Mutating an antibody Fv against primosomal replication protein N

The binder covers a stretch of β-strands and adjoining loops on primosomal replication protein N, a surface where valines, isoleucines and a tryptophan lie among acidic and other polar side chains.

The target sequence is: MNHLRFQGWVVSVNPLRYSPAGVAVCEIVLQHDSTVQQASLPRQLSFEVDAIAMGDTAVLLSSLEIGQFIDIHGFIAPLRKSSSRLILHIQSFQTPNAAPNVLV

The binder is an antibody Fv with a heavy chain (HC) and a light chain (LC), each numbered sequentially. It starts as: VH: QITLKESGPTLVKPTQTLTLTCTFSGFKRNIPVLYGSWIRQPPGKALEWLASIWGSDKKTNNPSLKSRLTVTKDTSKNQVVLTMTNMDPVDTATYYCARLQSLPFGIYYFGIWGQGTLVTVSS VL: DIQMTQSPSSLSTSVGDRVTITCRASQDISNYLAWYQQKPGKAPKLLIYAASNLQSGVASRFSGSGSGTDFTFTISSLQPEDVATYFCQQFYDDLFTFGQGTKLEIK

Computed backbone of the complex, before any changes:
Amino acid sequence: MNHLRFQGWVVSVNPLRYSPAGVAVCEIVLQHDSTVQQASLPRQLSFEVDAIAMGDTAVLLSSLEIGQFIDIHGFIAPLRKSSSRLILHIQSFQTPNAAPNVLV
Amino acid sequence: QITLKESGPTLVKPTQTLTLTCTFSGFKRNIPVLYGSWIRQPPGKALEWLASIWGSDKKTNNPSLKSRLTVTKDTSKNQVVLTMTNMDPVDTATYYCARLQSLPFGIYYFGIWGQGTLVTVSS
Amino acid sequence: DIQMTQSPSSLSTSVGDRVTITCRASQDISNYLAWYQQKPGKAPKLLIYAASNLQSGVASRFSGSGSGTDFTFTISSLQPEDVATYFCQQFYDDLFTFGQGTKLEIK
């Protein structure tokens, strides 16, 4: 099982590109802010993360604007097998009208 | 089209504290994802990065000046503020603010710059 | 503690000539390098990011290459409007460093 739900603000959107096989690819940066419970204590999280989408999701992702809030479903994996850096792989996303509970 | 503008004093005396404000305009909405940087250029000399503030309020300062520099932001006003203590005539330069742009996979650069403001330090 | 060495410090060539400017980093910075153009009295303008990527709206005569420690910026055919000072800029370990600059003039 490798499935996650994640929310963030769009920081940047790379131009849509195509793999050698003709698959659309879009890369973005998300800023995440939340408060989580860890060891019975609240912990504030604030960080950037790289994300990628492929296929039709990439085409949709490429039209996002900087500062837009998005809610994603996907999985975590390296970009390629030689990389130790984990990124978010977006399978689907929604663009809520307003950020839930966090306006920073 | 996002634009940046520096504001603050153009003349300070040695030992005084400089405070410069960078105002970002052209956002469709006020957002918490405000990244900013300060870069200076003495007349006829190279660019020198001073400080950056990230969307997460992470702050980074040029190590050669870090005790003199404070960078803050006010996202409600779309402003990034630089404070530089103990000004000296060698600090005379054009001060630019720039949008720190964060791209996937650790790529960072200054894609949008203000027009710059010349700050002269003299008695 | 990364130093950037940019060369040459100045260059005078003719319209239509190929221009080459280099930056060398004191340690491996992968492709984390950008090139800027600064015309007299103006703020710098980004031309190239991630060593080789042309910024949107930048003329195709500009290009960049390299990785690791050695980076090259090229103007394939110099135009009169390219008179400017050019800077490389690296990012490593949350620190930004600019090269000393190359002043480009037309003979």

All structures and outcomes here come from computational prediction, not measurement, and real binding may differ. Each mutant is made from, and compared with, the best design so far, called the baseline.

1. HC Pro104Asn changes a CDR-H3 proline that rests against target Asn14, Glu27, Ile28 and Val29. How does it look for binding? Poor; predicted binding deteriorates sharply. The mutant has no reliable placement on the target. Proline probably both fits this patch and holds the loop in shape, which a flexible, polar asparagine would do less well.

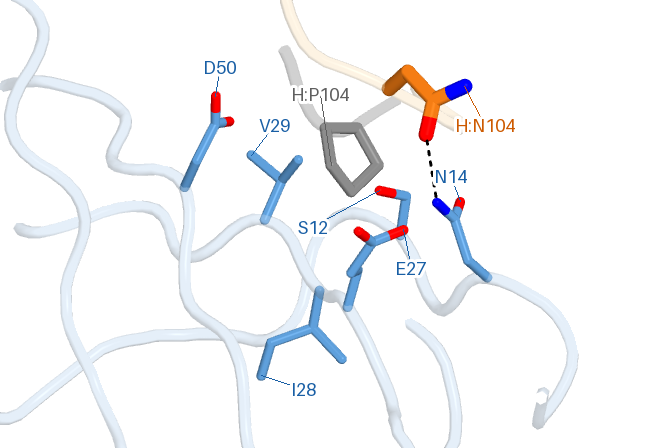
HC Pro104Asn near target Asn14, Glu27, Ile28 and Val29, with the old side chain gray, the new one orange and target residues blue. Throughout, dashed lines are the polar contacts of just the one model drawn; only those that persist from model to model count as bonds in the text.

2. HC Tyr35Leu replaces a CDR-H1 tyrosine that lies against target Val11 and Glu48 and hydrogen-bonds to the latter. Does it disrupt the binder's association with the target? Yes, association is predicted to be badly disrupted. No trustworthy complex emerges. Leucine is hydrophobic but has neither the ring nor the hydroxyl, so it probably cannot serve both the valine and the glutamate.

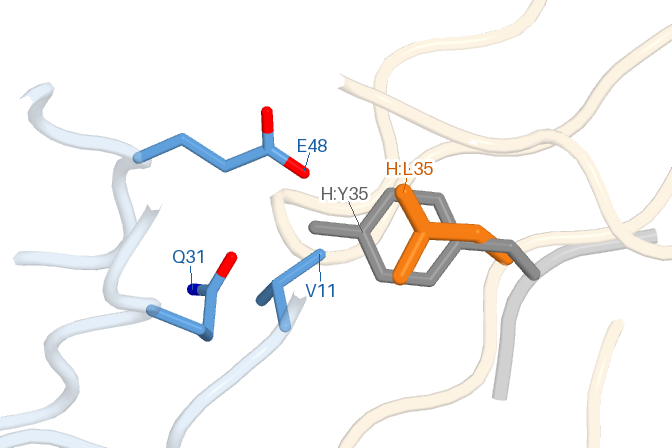
HC Tyr35Leu with target Val11, Gln31 and Glu48.

3. HC Leu103Thr alters a CDR-H3 leucine that only grazes target Ser12, Asn14, Val29 and Asp50. Does it leave binding intact? No, it severely impairs modelled binding. The binder's position becomes uncertain, which such light contacts do not explain. The leucine may help support the loop's conformation.

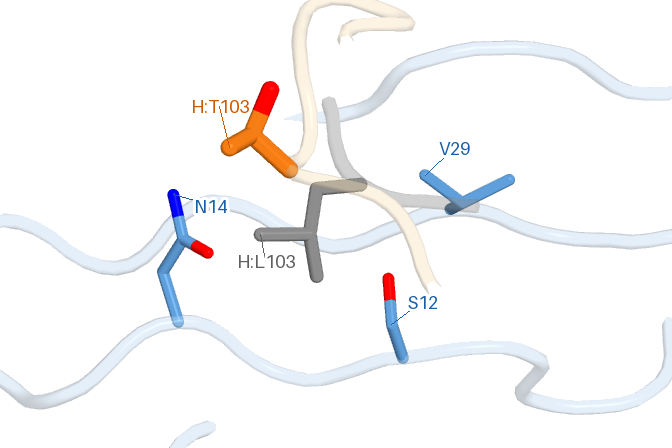
HC Leu103Thr laid onto the baseline pose, beside target Ser12, Asn14 and Val29.

4. HC Leu103Val puts a shorter hydrophobic residue at the same spot, on the fringe of target Ser12, Asn14, Val29 and Asp50. Is its effect on affinity positive, negative or null? Strongly negative, by prediction. Again the complex cannot be placed with confidence, so hydrophobicity alone seems insufficient. Valine and threonine are both shorter than leucine and branched at the β-carbon, and either feature could disturb the loop.

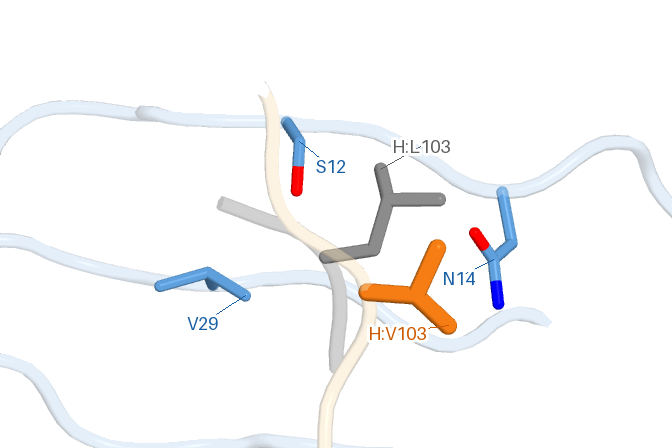
HC Leu103Val superimposed on the baseline pose, with target Ser12, Asn14 and Val29.

5. HC Arg29Gln removes the charge from a CDR-H1 residue that brushes target Gly67 and Gln68. Would this mutant outcompete the baseline for the target? Plausibly not; their predicted binding is about even. The glutamine lightly touches target Trp9 and Gly67, apparently trading one marginal contact for another. The baseline keeps its arginine.

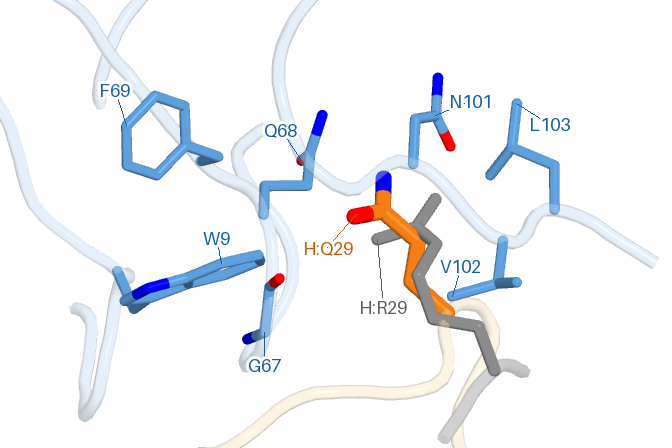
HC Arg29Gln near target Trp9, Gly67 and Gln68.

6. HC Pro104Arg puts a long, positive side chain where proline meets target Asn14, Glu27, Ile28 and Val29. Does the mutant still hold onto the target as well as before? No, it is expected to hold on far less well. It finds no dependable binding position. Although target Glu27 and Asp50 offer negative charge nearby, that probably cannot make up for losing proline's compact shape and rigidity.

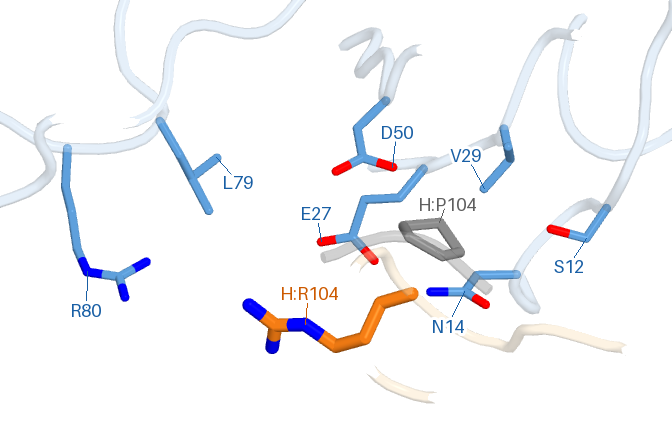
HC Pro104Arg laid onto the baseline pose, among target Asn14, Glu27, Val29 and Asp50.

7. HC Ser102Gly strips the side chain from a CDR-H3 serine that has a backbone hydrogen bond to target Ser12 and another hydrogen bond to target Glu48. How does it look for binding? Poor; computed binding falls steeply. The model is too uncertain to show new contacts. Glycine removes bulk as well as the hydroxyl, and may leave a gap or let the loop move too freely.

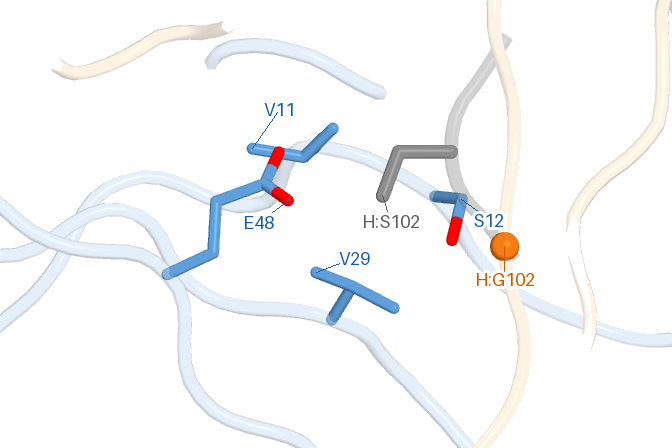
HC Ser102Gly with target Val11, Ser12, Val29 and Glu48.

8. HC Ser102Glu gives an acidic side chain to the same position, where serine bonds to target Ser12 and Glu48. Does it disrupt association? Yes, the prediction is a major disruption. No convincing arrangement of the complex appears. Glutamate may be too long for the space, and would bring its negative charge close to that of target Glu48.

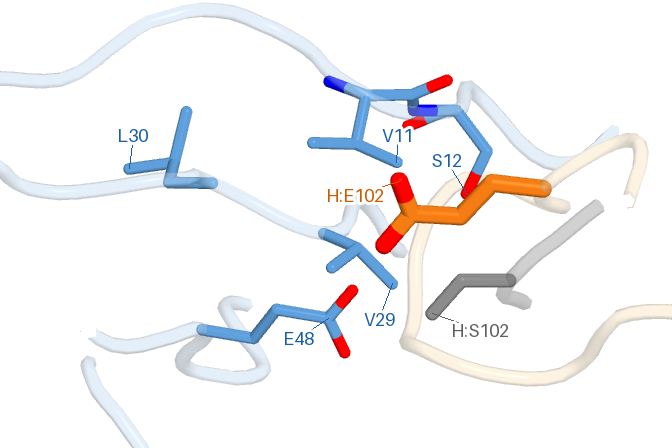
HC Ser102Glu superimposed on the baseline pose, near target Val11, Ser12, Val29 and Glu48.

9. HC Ser56Asn enlarges a CDR-H2 serine that sits against target Ser46. Does it leave binding intact? No, predicted binding is greatly impaired. Where the mutant would sit is unclear. Both residues are polar and neutral, so the likelier difficulty is fitting the larger amide against the target strand.

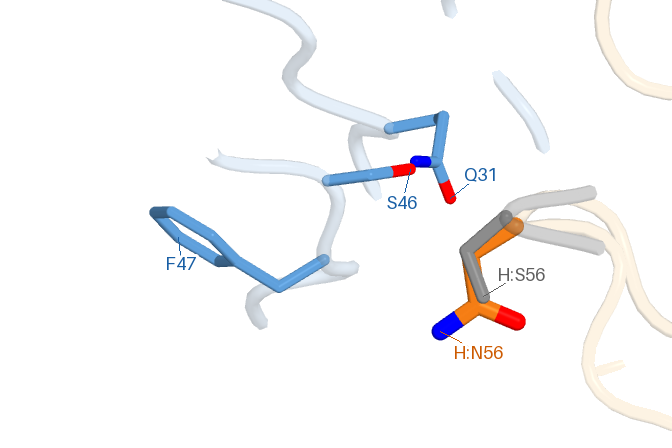
HC Ser56Asn beside target Gln31, Ser46 and Phe47.

10. HC Ile31Tyr places an aromatic ring in CDR-H1, where isoleucine contacts target Gly67. Is the effect on affinity positive, negative or null? Positive, as computed, and this mutant becomes the baseline. The tyrosine also lies against Gly67, so the contacts alone do not explain the gain. A flat ring may cover the exposed backbone of a glycine better than a branched side chain does.

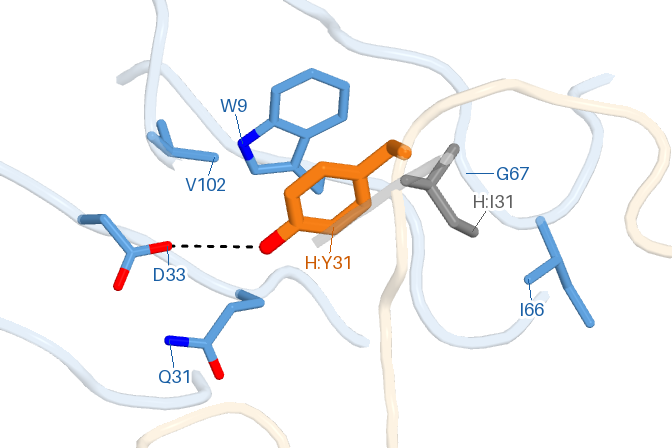
HC Ile31Tyr with target Trp9, Ile66 and Gly67.

11. HC Ser102Val puts a small, branched hydrophobic residue in place of the serine bonded to target Ser12 and Glu48. Would this mutant outcompete the baseline? Yes, the prediction suggests it would, and the baseline now carries HC Ile31Tyr+Ser102Val. Valine keeps the backbone bond to Ser12 and gives up the bond to Glu48, while HC Ser56 gains two kinds of hydrogen bond to that glutamate, backbone and side chain. Set beside glycine and glutamate, which were tried before HC Tyr31 was present, valine suggests that this position needs compact, uncharged bulk more than a hydroxyl.

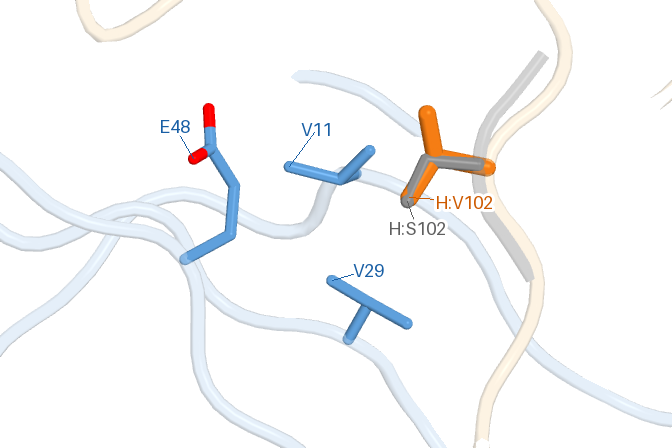
HC Ser102Val near target Val11, Val29 and Glu48.

12. HC Gly55Tyr adds a large ring to a CDR-H2 glycine that makes a backbone hydrogen bond to target Gln31. Does the mutant hold onto the target as well as before? No, its modelled hold is much weaker. The tyrosine leans on Gln31, but the backbone bond is gone, as are the hydrogen bonds from HC Tyr35 to target Gln31 and from HC Ser56 to target Glu48. The ring probably pushes this polar network out of alignment.

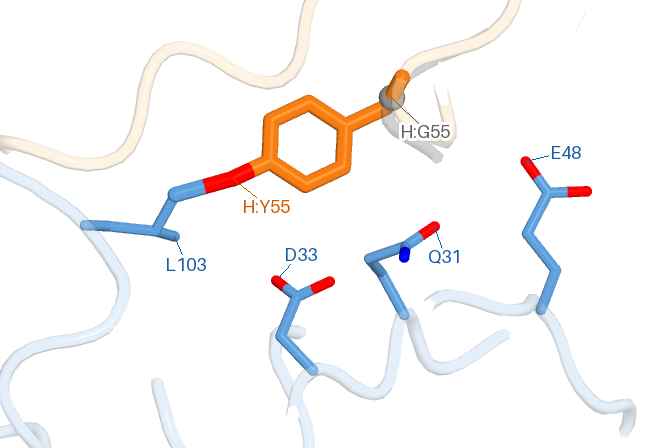
HC Gly55Tyr with target Gln31, Asp33 and Glu48.

13. HC Pro104Ala leaves a methyl group where the proline ring fits against target Asn14, Glu27, Ile28 and Val29. How does it look for binding? Poor; binding is expected to deteriorate greatly. The model cannot settle on a bound position. With polar, charged and small nonpolar replacements all faring badly, the ring's own shape and backbone restraint seem to be what matter.

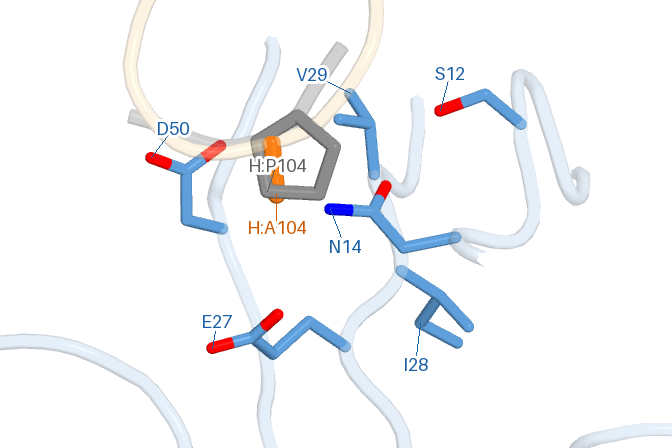
HC Pro104Ala among target Asn14, Glu27, Ile28 and Val29.

14. HC Ser56Glu lengthens and charges the serine that now touches target Ser46 and hydrogen-bonds to target Glu48. Does it disrupt association? Yes, computed association suffers heavily. The new glutamate makes no lasting contact with the target. As with asparagine, size is a likely problem, here perhaps compounded by repulsion from Glu48.

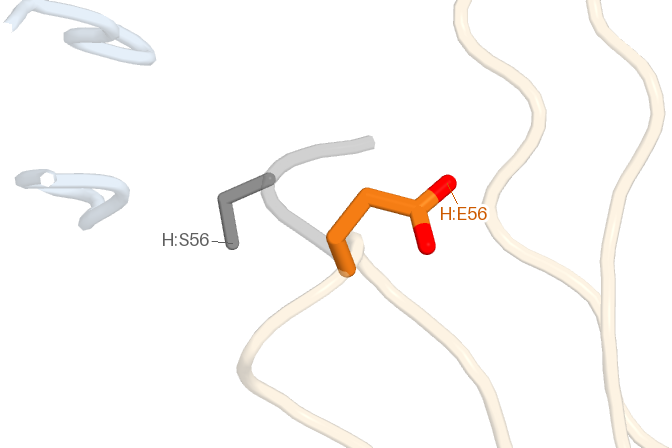
HC Ser56Glu, with the baseline binder laid onto the mutant's pose.

15. HC Trp54Leu shrinks a CDR-H2 tryptophan that only skims target Glu48. Does it leave binding intact? No, it impairs predicted binding, though less drastically than the other losses. Leucine sits more firmly against Glu48, and HC Gly55 gains a backbone hydrogen bond to that residue, so the contacts do not account for the decline. The tryptophan, which stays, may brace the binder's own loops.

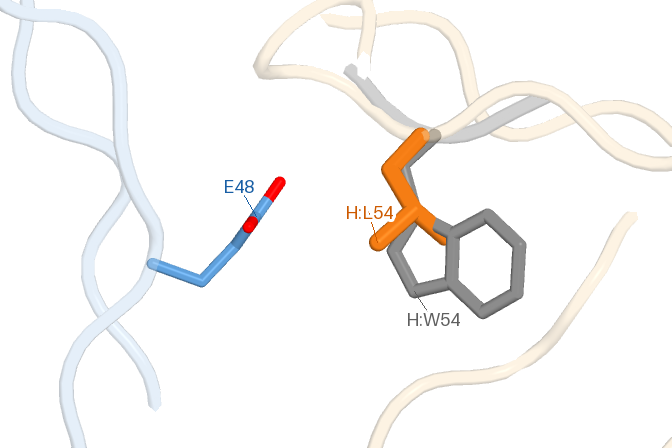
HC Trp54Leu beside target Glu48.

The best design overall is HC Ile31Tyr+Ser102Val, with the LC unchanged. It is predicted to bind far better than the starting design, and its interface is modelled with confidence.

Its sequence is: VH: QITLKESGPTLVKPTQTLTLTCTFSGFKRNYPVLYGSWIRQPPGKALEWLASIWGSDKKTNNPSLKSRLTVTKDTSKNQVVLTMTNMDPVDTATYYCARLQVLPFGIYYFGIWGQGTLVTVSS VL: DIQMTQSPSSLSTSVGDRVTITCRASQDISNYLAWYQQKPGKAPKLLIYAASNLQSGVASRFSGSGSGTDFTFTISSLQPEDVATYFCQQFYDDLFTFGQGTKLEIK

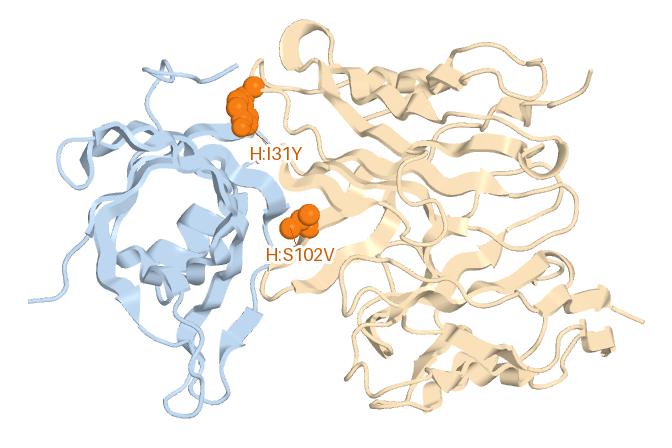
The whole final complex, with the target pale blue, the binder pale orange and the side chains of HC Tyr31 and Val102 as orange spheres.

The predictions favor an interface carried by the three HC loops. In CDR-H3, they favor a compact valine at 102, with its backbone bonded to target Ser12, then leucine at 103 and proline at 104, the proline fitted against target Asn14 and Glu27 through Val29. HC Phe105, never mutated, lies against target Glu27, Asp50, Leu79 and Ile87 and makes a backbone hydrogen bond to Asp50.

In CDR-H1, they favor tyrosine at 31, which in the final model covers target Trp9 and Gly67, and tyrosine at 35, which contacts target Val11 and hydrogen-bonds to target Gln31 and Glu48. HC Val33 meets target Ile66. HC Arg29 ends up in a salt bridge with target Glu65, although glutamine does about as well in the starting design. In CDR-H2, the preference is for tryptophan at 54, followed by the small Gly55 and Ser56, which hydrogen-bond to target Gln31 and Glu48 respectively.

The same predictions argue against enlarging HC positions 55 and 56, placing acidic residues near target Glu48, removing the side chain at HC 102, and replacing HC Tyr35 or Pro104. They also caution against treating lightly contacting residues such as HC Leu103 and Trp54 as free to change.